# Side-chain substitutions in a minibinder against a Chromatiaceae cAMP-binding protein

The starting design is a 64-residue minibinder whose two helices, joined by a loop, lie against a largely helical surface of a cAMP-binding protein from Chromatiaceae. All structures and binding outcomes described here come from computation, not measurement.

Target sequence: MNELNKTEALAQSVLGKELDATECQALAERMGVLSLSPGETLVREGEDRRTLFVLAAGRLCVCKSVGGEEETVYQMRPGECSGTRAFIDGSTRKAALRAEGESRVLTLEPEDFDALVETHPRLVYKVMRAIFRITHGNLMRMNLESAEMRNYMLRTGGRY

Starting binder sequence: SNNGNKSKKQLKLEDRIRKFKGPLAAADPLEKEMDKFEKKKNPTGKDARKVLKPLLPVMIEAHK

Backbone model:
Amino acid sequence: MNELNKTEALAQSVLGKELDATECQALAERMGVLSLSPGETLVREGEDRRTLFVLAAGRLCVCKSVGGEEETVYQMRPGECSGTRAFIDGSTRKAALRAEGESRVLTLEPEDFDALVETHPRLVYKVMRAIFRITHGNLMRMNLESAEMRNYMLRTGGRY
Amino acid sequence: SNNGNKSKKQLKLEDRIRKFKGPLAAADPLEKEMDKFEKKKNPTGKDARKVLKPLLPVMIEAHK
Repeated sequence: MNELNKTEALAQSVLGKELDATECQALAERMGVLSLSPGETLVREGEDRRTLFVLAAGRLCVCKSVGGEEETVYQMRPGECSGTRAFIDGSTRKAALRAEGESRVLTLEPEDFDALVETHPRLVYKVMRAIFRITHGNLMRMNLESAEMRNYMLRTGGRY
Repeated sequence: SNNGNKSKKQLKLEDRIRKFKGPLAAADPLEKEMDKFEKKKNPTGKDARKVLKPLLPVMIEAHK
């Protein structure tokens, strides 16, 4: 198995699409890598952890407790990012992340990111812009899904 | 069409759509500041903080 190239994995992510090659390398140098076995929990729901995660390889399930049982609400694929809320405002994790198979994850701590403001201000700006765009994309999808569900229910209680 | 009122269902739907659009609309005034930063040839950390500081509340609100 090839070793993970952090810079290449970052460049292919939703964060790295905003960055040029030099910026990807600079950010990747501040990032860590975690390897996860199938079924391993990366974060628990409610955990106080501000780390931003980028899935570099494998698959992560986003899981929430619903009525006392764990439910997968989303499956992350390589290039996707998780933990934007906790990273930005320090809130606790709203969902657990669990590896479905062998997975590798890039990690970014807020302190390491903040240290780049003076030396790489454009990089920091672009990462924050990417996080902002991820947030808006998620919000747009949630609004559309809600509108579609409402429209369906308004039409006849769920039949066509 | 029915005169007098939109249905209560229509008014509630429109209100919910407006609430979901609020975080997105709050980003519009910042677009000019973001464009100014992007056009700078050699931005400083001070420049970055200037554009990012007002952006953070919008991002926090969008996560709710």

Binder helix 1 runs along target M140, L139, H136 and F132 to Y125, where binder E38 makes a hydrogen bond while also pairing with target R129. The loop passes target R122, and helix 2 returns across target P121, M128 and I88 to R85. Each variant is built on, and compared with, the best design so far, called the current lead.

## R49F

Binder R49, in helix 2, rests against target V117 and forms a salt bridge with E118. With the starting design as the point of comparison, the predicted outcome for R49F is a loss. The variant cannot be placed reliably on the target. An aromatic ring may be a poor neighbour for the charged E118.

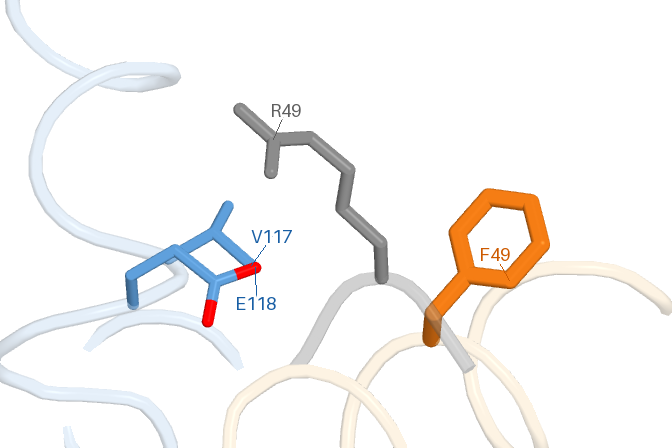
R49F beside target V117 and E118, with the old side chain gray, the new one orange and the target's residues blue. The close-ups each come from a single predicted structure, whose polar contacts are dashed; the text counts only contacts that most of the models share.

## V51I

V51I adds a methylene group to a helix 2 residue that touches target Y125. This substitution is predicted to hurt binding. No dependable pose emerges, so crowding against the tyrosine is only a possible explanation.

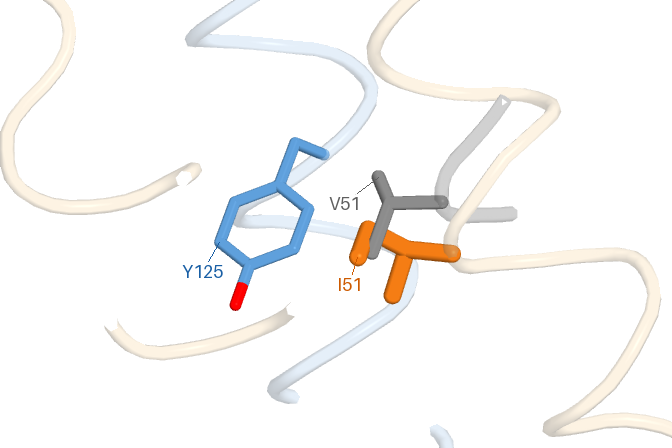
V51I near target Y125, with the variant laid onto the earlier pose.

## K19R/M34L

In helix 1, binder K19 has no lasting target contact, whereas M34 lies against target Y125 and R129. K19R/M34L yields what is modelled as a looser binder, with an uncertain pose. Branched leucine may fit less readily than flexible methionine, although the effect of K19R cannot be separated out.

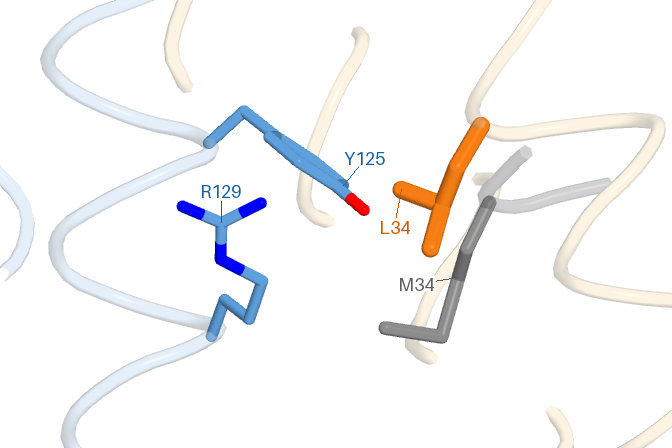
M34L near target Y125 and R129, superimposed on the earlier pose.

## K21L/P23Y

Also in helix 1, binder K21 makes no steady contact and P23 only grazes target H136. K21L/P23Y seems to enhance predicted affinity greatly, and the variant becomes the current lead.

Binder Y23 hydrogen-bonds to target H136 and lies against both it and L139, while L21 reaches target Y160. The pose shifts, bringing binder L13 against target E148 and Y152 and letting R16 hydrogen-bond to target N143. Tyrosine plausibly suits this mixed surface by offering both a ring and a hydroxyl, and removing proline may steady the helix. The credit belongs to the pair.

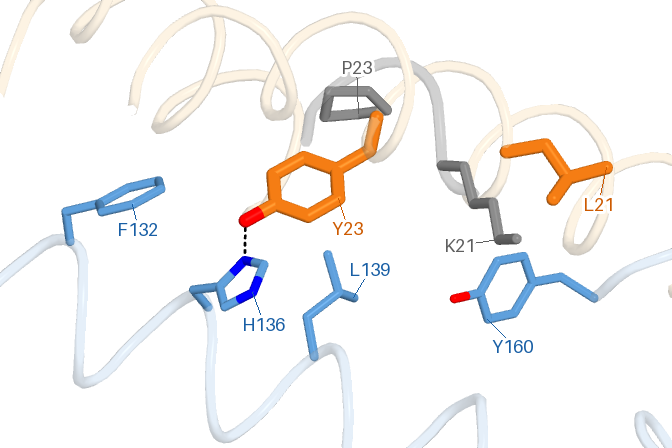
K21L/P23Y with target F132, H136, L139 and Y160.

## P29D/N42K

Binder P29, in helix 1, has no regular target partner, and loop residue N42 just brushes target R122. In the P29D/N42K variant, the computed interaction is greatly strengthened, so both substitutions are carried forward.

Neither new residue holds a steady contact. Instead, binder A27, E31 and M34 settle against target F132, while binder L55 leaves it, F20 leaves target L144, and the K40 backbone loses its hydrogen bond to target R122. The benefit appears indirect, perhaps because helix 1 sits better without the proline.

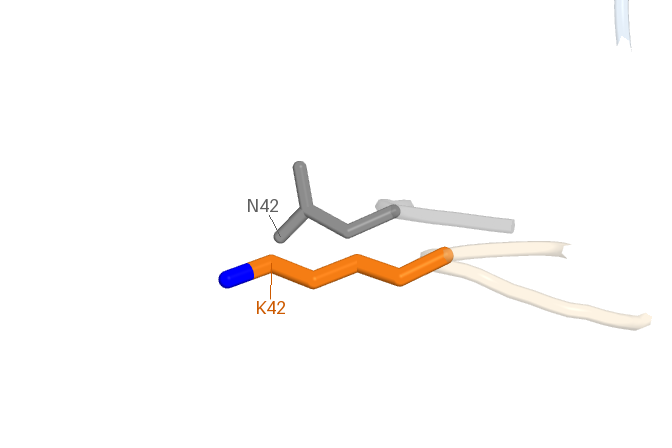
N42K, with no target residue close enough to be drawn.

## F37L/K40G

Binder F37, late in helix 1, contacts target R122 and Y125, and loop residue K40 lightly touches R122. With F37L/K40G, binding is expected to decrease sharply relative to the current lead. The binder's placement becomes uncertain. Leucine gives up a flat ring suited to arginine and tyrosine, and glycine may loosen the loop; either could be responsible.

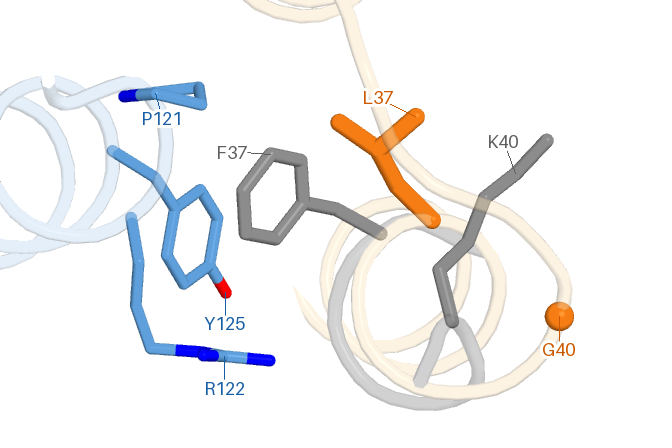
F37L/K40G near target P121, R122 and Y125, overlaid on the earlier pose.

## L24R

Binder L24, in helix 1, now makes only glancing contact with target H136 and M140. Against the current lead, the predicted outcome for L24R is a gain, and the substitution is kept.

R24 lies against target Y160. Binder F20 also reaches Y160 as it leaves target N143, while L13 meets target M149 and R16 hydrogen-bonds to target S146. Arginine's length and flat, charged tip probably suit the aromatic ring, an improvement attributable here to a single substitution.

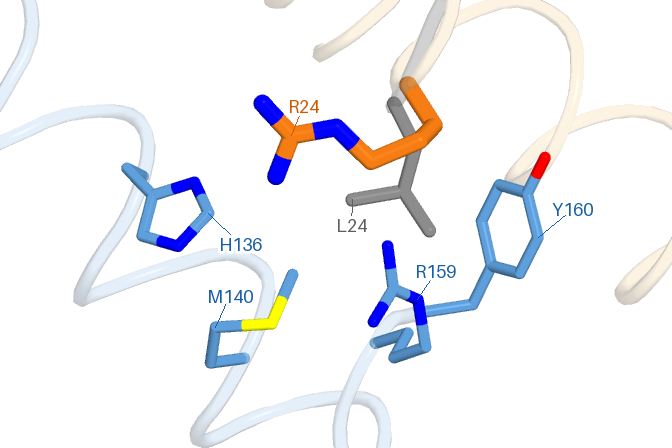
L24R with target H136, M140, R159 and Y160.

## K40D/P43Y

In the binder loop, K40 skims target R122 and P43 rests on it. K40D/P43Y is predicted to hurt binding severely.

D40 makes no steady contact, while Y43 spreads over target P121, R122 and Y125. Binder L55 and H63 gain target F132 and L139, respectively, but the helix 1 contacts with target M149, S146 and Y160 that arrived with L24R, through L13, R16 and F20, disappear. A remodelled loop may displace the far end of the binder.

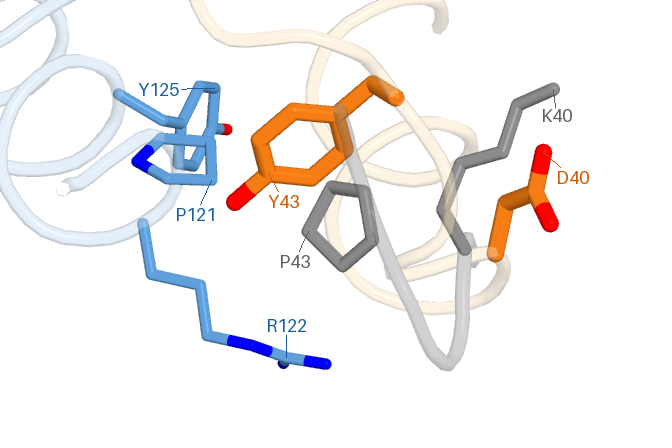
K40D/P43Y with target P121, R122 and Y125.

## L56I/M59E

In helix 2, binder L56 touches target I88 and D89, and M59 nestles among target T84, R85, I88, I131 and T135. L56I/M59E yields a binder predicted to be about equivalent to the current lead, which is retained.

I56 keeps I88, and binder I60 picks up D89. E59 loses I131 but hydrogen-bonds to T84, T135 and the R85 backbone. These bonds may just repay the lost nonpolar contact and the cost of partly burying a charge.

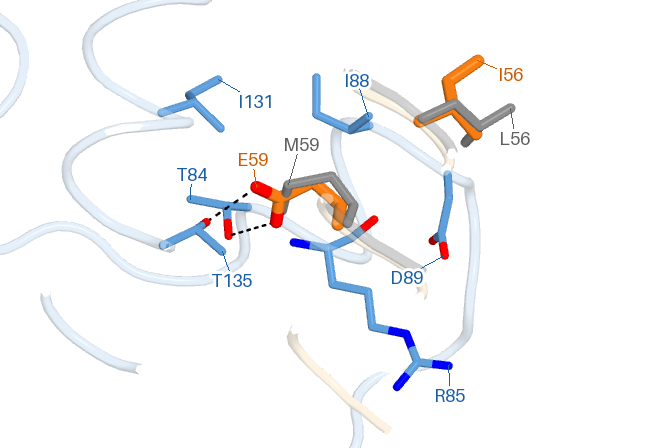
L56I/M59E among target T84, R85, I88, D89, I131 and T135.

## L55Y/L56M

Binder L55 sits against target I88 and M128, beside L56 on I88 and D89. L55Y/L56M seems to diminish predicted affinity substantially, leaving no trustworthy pose. Tyrosine may be too bulky and polar for this hydrophobic patch, though methionine could contribute too.

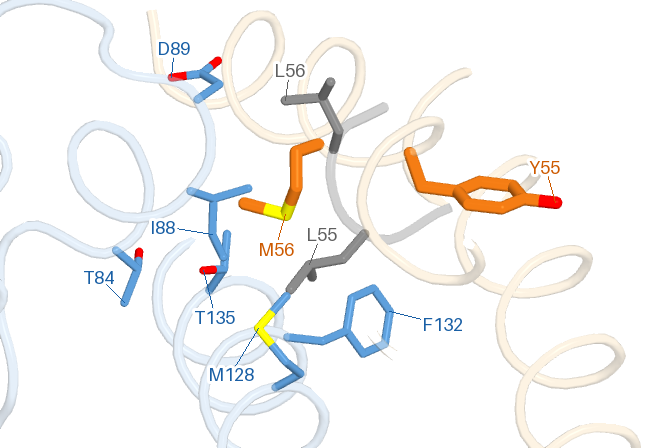
L55Y/L56M with target T84, I88, D89, M128, F132 and T135.

## F20L/A62L

Binder F20, in helix 1, is surrounded by target M140, M149, M153 and Y160, while A62, in helix 2, scarcely reaches T135 and L139. In the F20L/A62L variant, the modelled interaction is much weakened.

L62 does engage T135 and L139, but L20 keeps only M153 while adding L139. Binder R16 loses its hydrogen bonds to target N143 and S146, and M59 leaves target I131. Methionines pack well around aromatic rings, so losing the phenylalanine is a plausible cause, although L62 could also push the binder out of place.

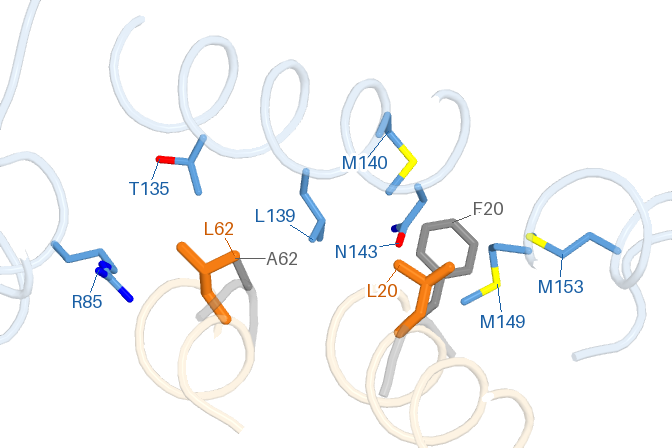
F20L/A62L with target R85, T135, L139, M140, N143, M149 and M153.

## R49N

Binder R49 still contacts target V117 and pairs with E118. With R49N, binding is expected to stay level with the current lead, and the substitution is not adopted. N49 only grazes V117 and makes no salt bridge, suggesting that the ion pair contributes little in this design.

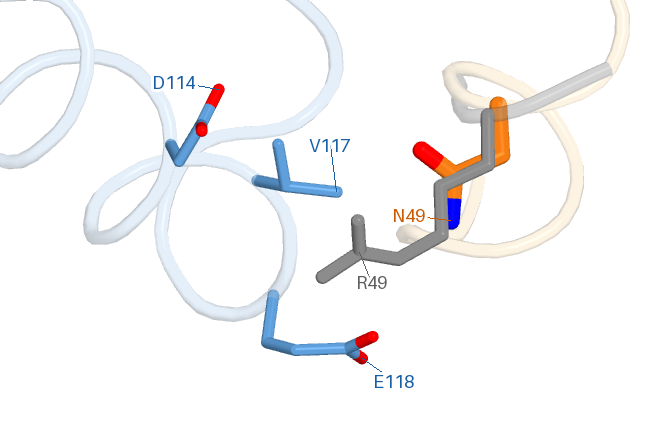
R49N near target D114, V117 and E118.

## L21I/H63F

Binder L21 now lightly touches target Y152, and H63, at the end of helix 2, lies against target R85. Relative to the current lead, the predicted outcome for L21I/H63F is a large loss.

I21 has no steady partner. F63 contacts target T84, R85, I88 and T135, with a backbone hydrogen bond to R85. Despite some gains elsewhere, binder K9 loses its salt bridge to target E148, R16 leaves target M149, and A27 leaves target F132. Added contact at the tip of helix 2 apparently fails to offset a rearranged helix 1.

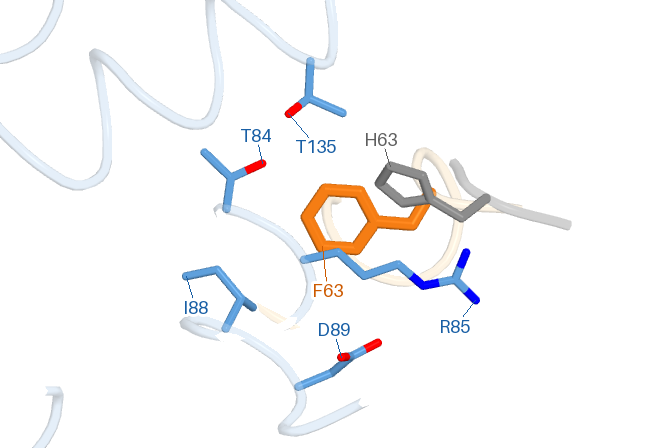
H63F with target T84, R85, I88, D89 and T135.

## R16I/A48V

Binder R16 hydrogen-bonds to target N143 and S146 and lies along M149; A48, in helix 2, touches target P121. R16I/A48V is predicted to hurt binding considerably.

V48 extends to target V124 and Y125, but I16 merely brushes M142. Binder K9 and L13 lose target E148, and F20 loses M140. Isoleucine cannot replace arginine's hydrogen bonds, which probably help secure this end of helix 1, though valine is not tested alone.

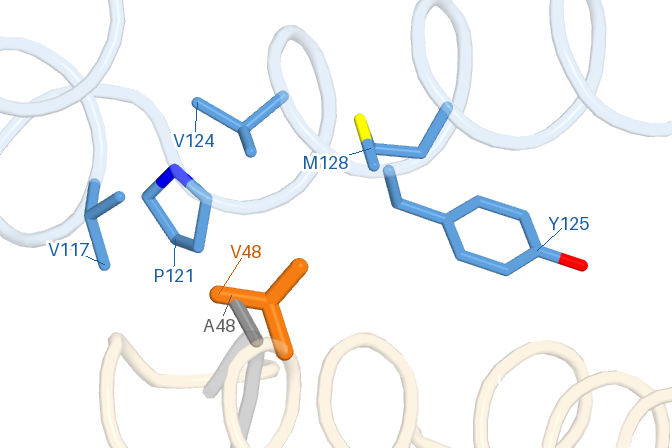
A48V with target V117, P121, V124, Y125 and M128.

## A48M

A48M places a long, flexible side chain where binder A48 meets target P121. It yields a binder modelled as roughly equal to the current lead, and is set aside.

M48 contacts target V117, P121, V124, Y125 and M128, while binder M34 gains M128 and F37 gains P121. There appears to be room here, but the contacts do not explain why filling it brings no benefit.

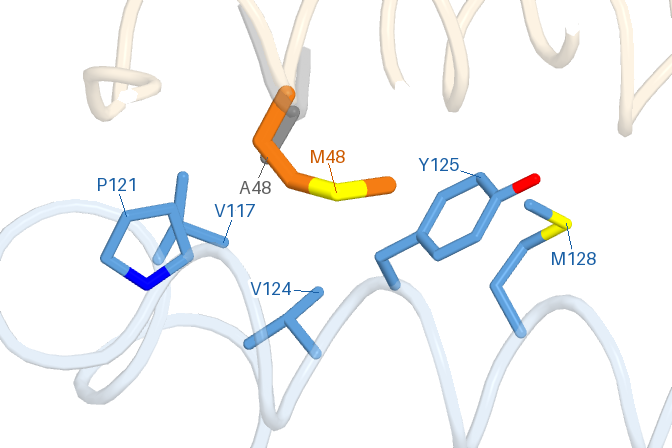
A48M with target V117, P121, V124, Y125 and M128.

## R49F revisited

R49F is now applied to the current lead, again replacing the arginine beside target V117 and E118. It seems to diminish predicted affinity greatly, and again no reliable pose results. Since asparagine is tolerated, the likely problem is the bulky nonpolar ring more than the missing salt bridge.

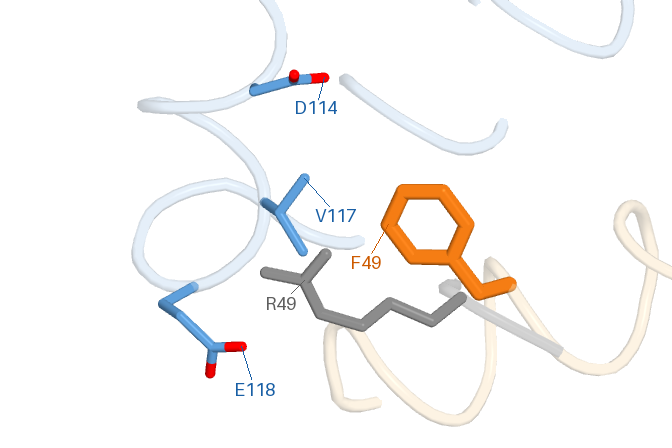
R49F near target D114, V117 and E118.

## Y23V/E31M

In helix 1, binder Y23 hydrogen-bonds to target H136 and contacts L139, while E31 lies against target F132. In the Y23V/E31M variant, the computed interaction is markedly weakened.

M31 keeps F132, which binder L55 also reaches, but V23 retains only L139. Binder R16 and R24 lose target M149 and Y160, respectively. The result is consistent with Y23 anchoring the helix at H136, without isolating its role.

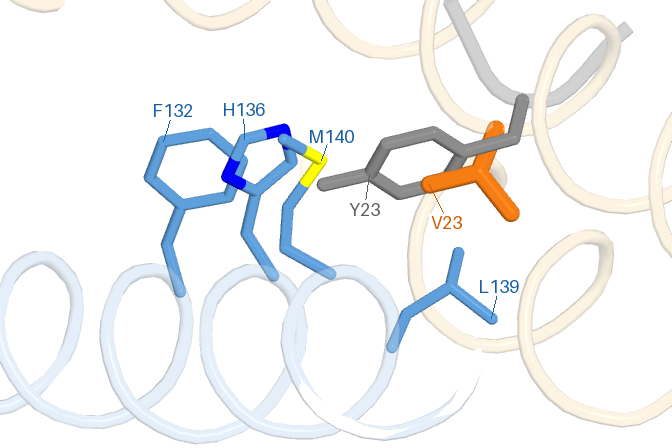
Y23V with target F132, H136, L139 and M140.

## R24F/A48K

Binder R24 lies on target Y160, and A48 on target P121. With R24F/A48K, binding is expected to fall far below that of the current lead, and the pose is unresolved. Phenylalanine lacks arginine's reach and charge, while lysine brings a charge to the largely nonpolar patch that accepts methionine. Either may be at fault.

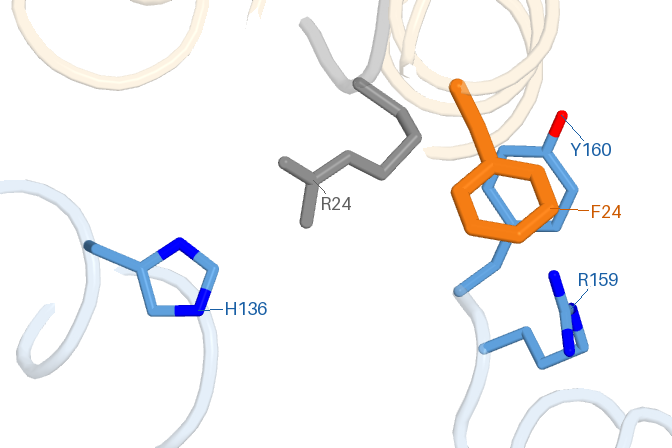
R24F near target H136, R159 and Y160, laid onto the earlier pose.

## The final design

The best design carries K21L/P23Y/L24R/P29D/N42K. It is predicted to bind far better than the starting design, with a confidently modelled interface.

Final binder sequence: SNNGNKSKKQLKLEDRIRKFLGYRAAADDLEKEMDKFEKKKKPTGKDARKVLKPLLPVMIEAHK

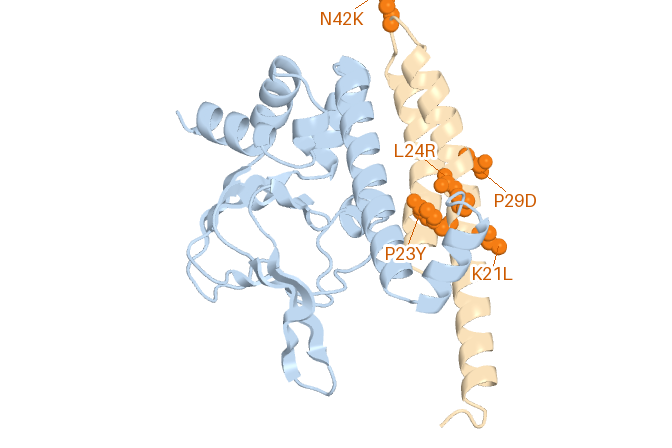
The final complex, with the target pale blue, the binder pale orange and the side chains that differ from the start as orange spheres.

## What the target wants from a binder

The predictions favor a well-seated helix 1. Binder R16 supplies hydrogen bonds to target N143 and S146, F20 an aromatic ring among the target methionines, Y23 a ring and hydroxyl at H136, and R24 a long cationic side chain at Y160. Further along, binder A27, L30, E31 and M34 cover target F132, while F37 and E38 provide aromatic and acidic partners for the surface of R122, Y125 and R129. Replacing prolines 23 and 29 accompanies the largest gains, though each change comes with a second substitution.

On helix 2, the predictions favor moderate aliphatic side chains at binder positions 51, 52, 55 and 56, facing target Y125, M128 and I88, with valine preferred to isoleucine at 51. Position 48 accepts alanine or methionine, 49 arginine or asparagine, and 59 methionine or, alongside I56, glutamate.

They disfavor phenylalanine at 49 and, on the evidence of paired substitutions, smaller side chains at 16, 20, 23 and 37 or new aromatics at 24, 43, 55 and 63. Extra local contact is no advantage in these models when it comes with the loss of helix 1's hold on the target between E148 and Y160.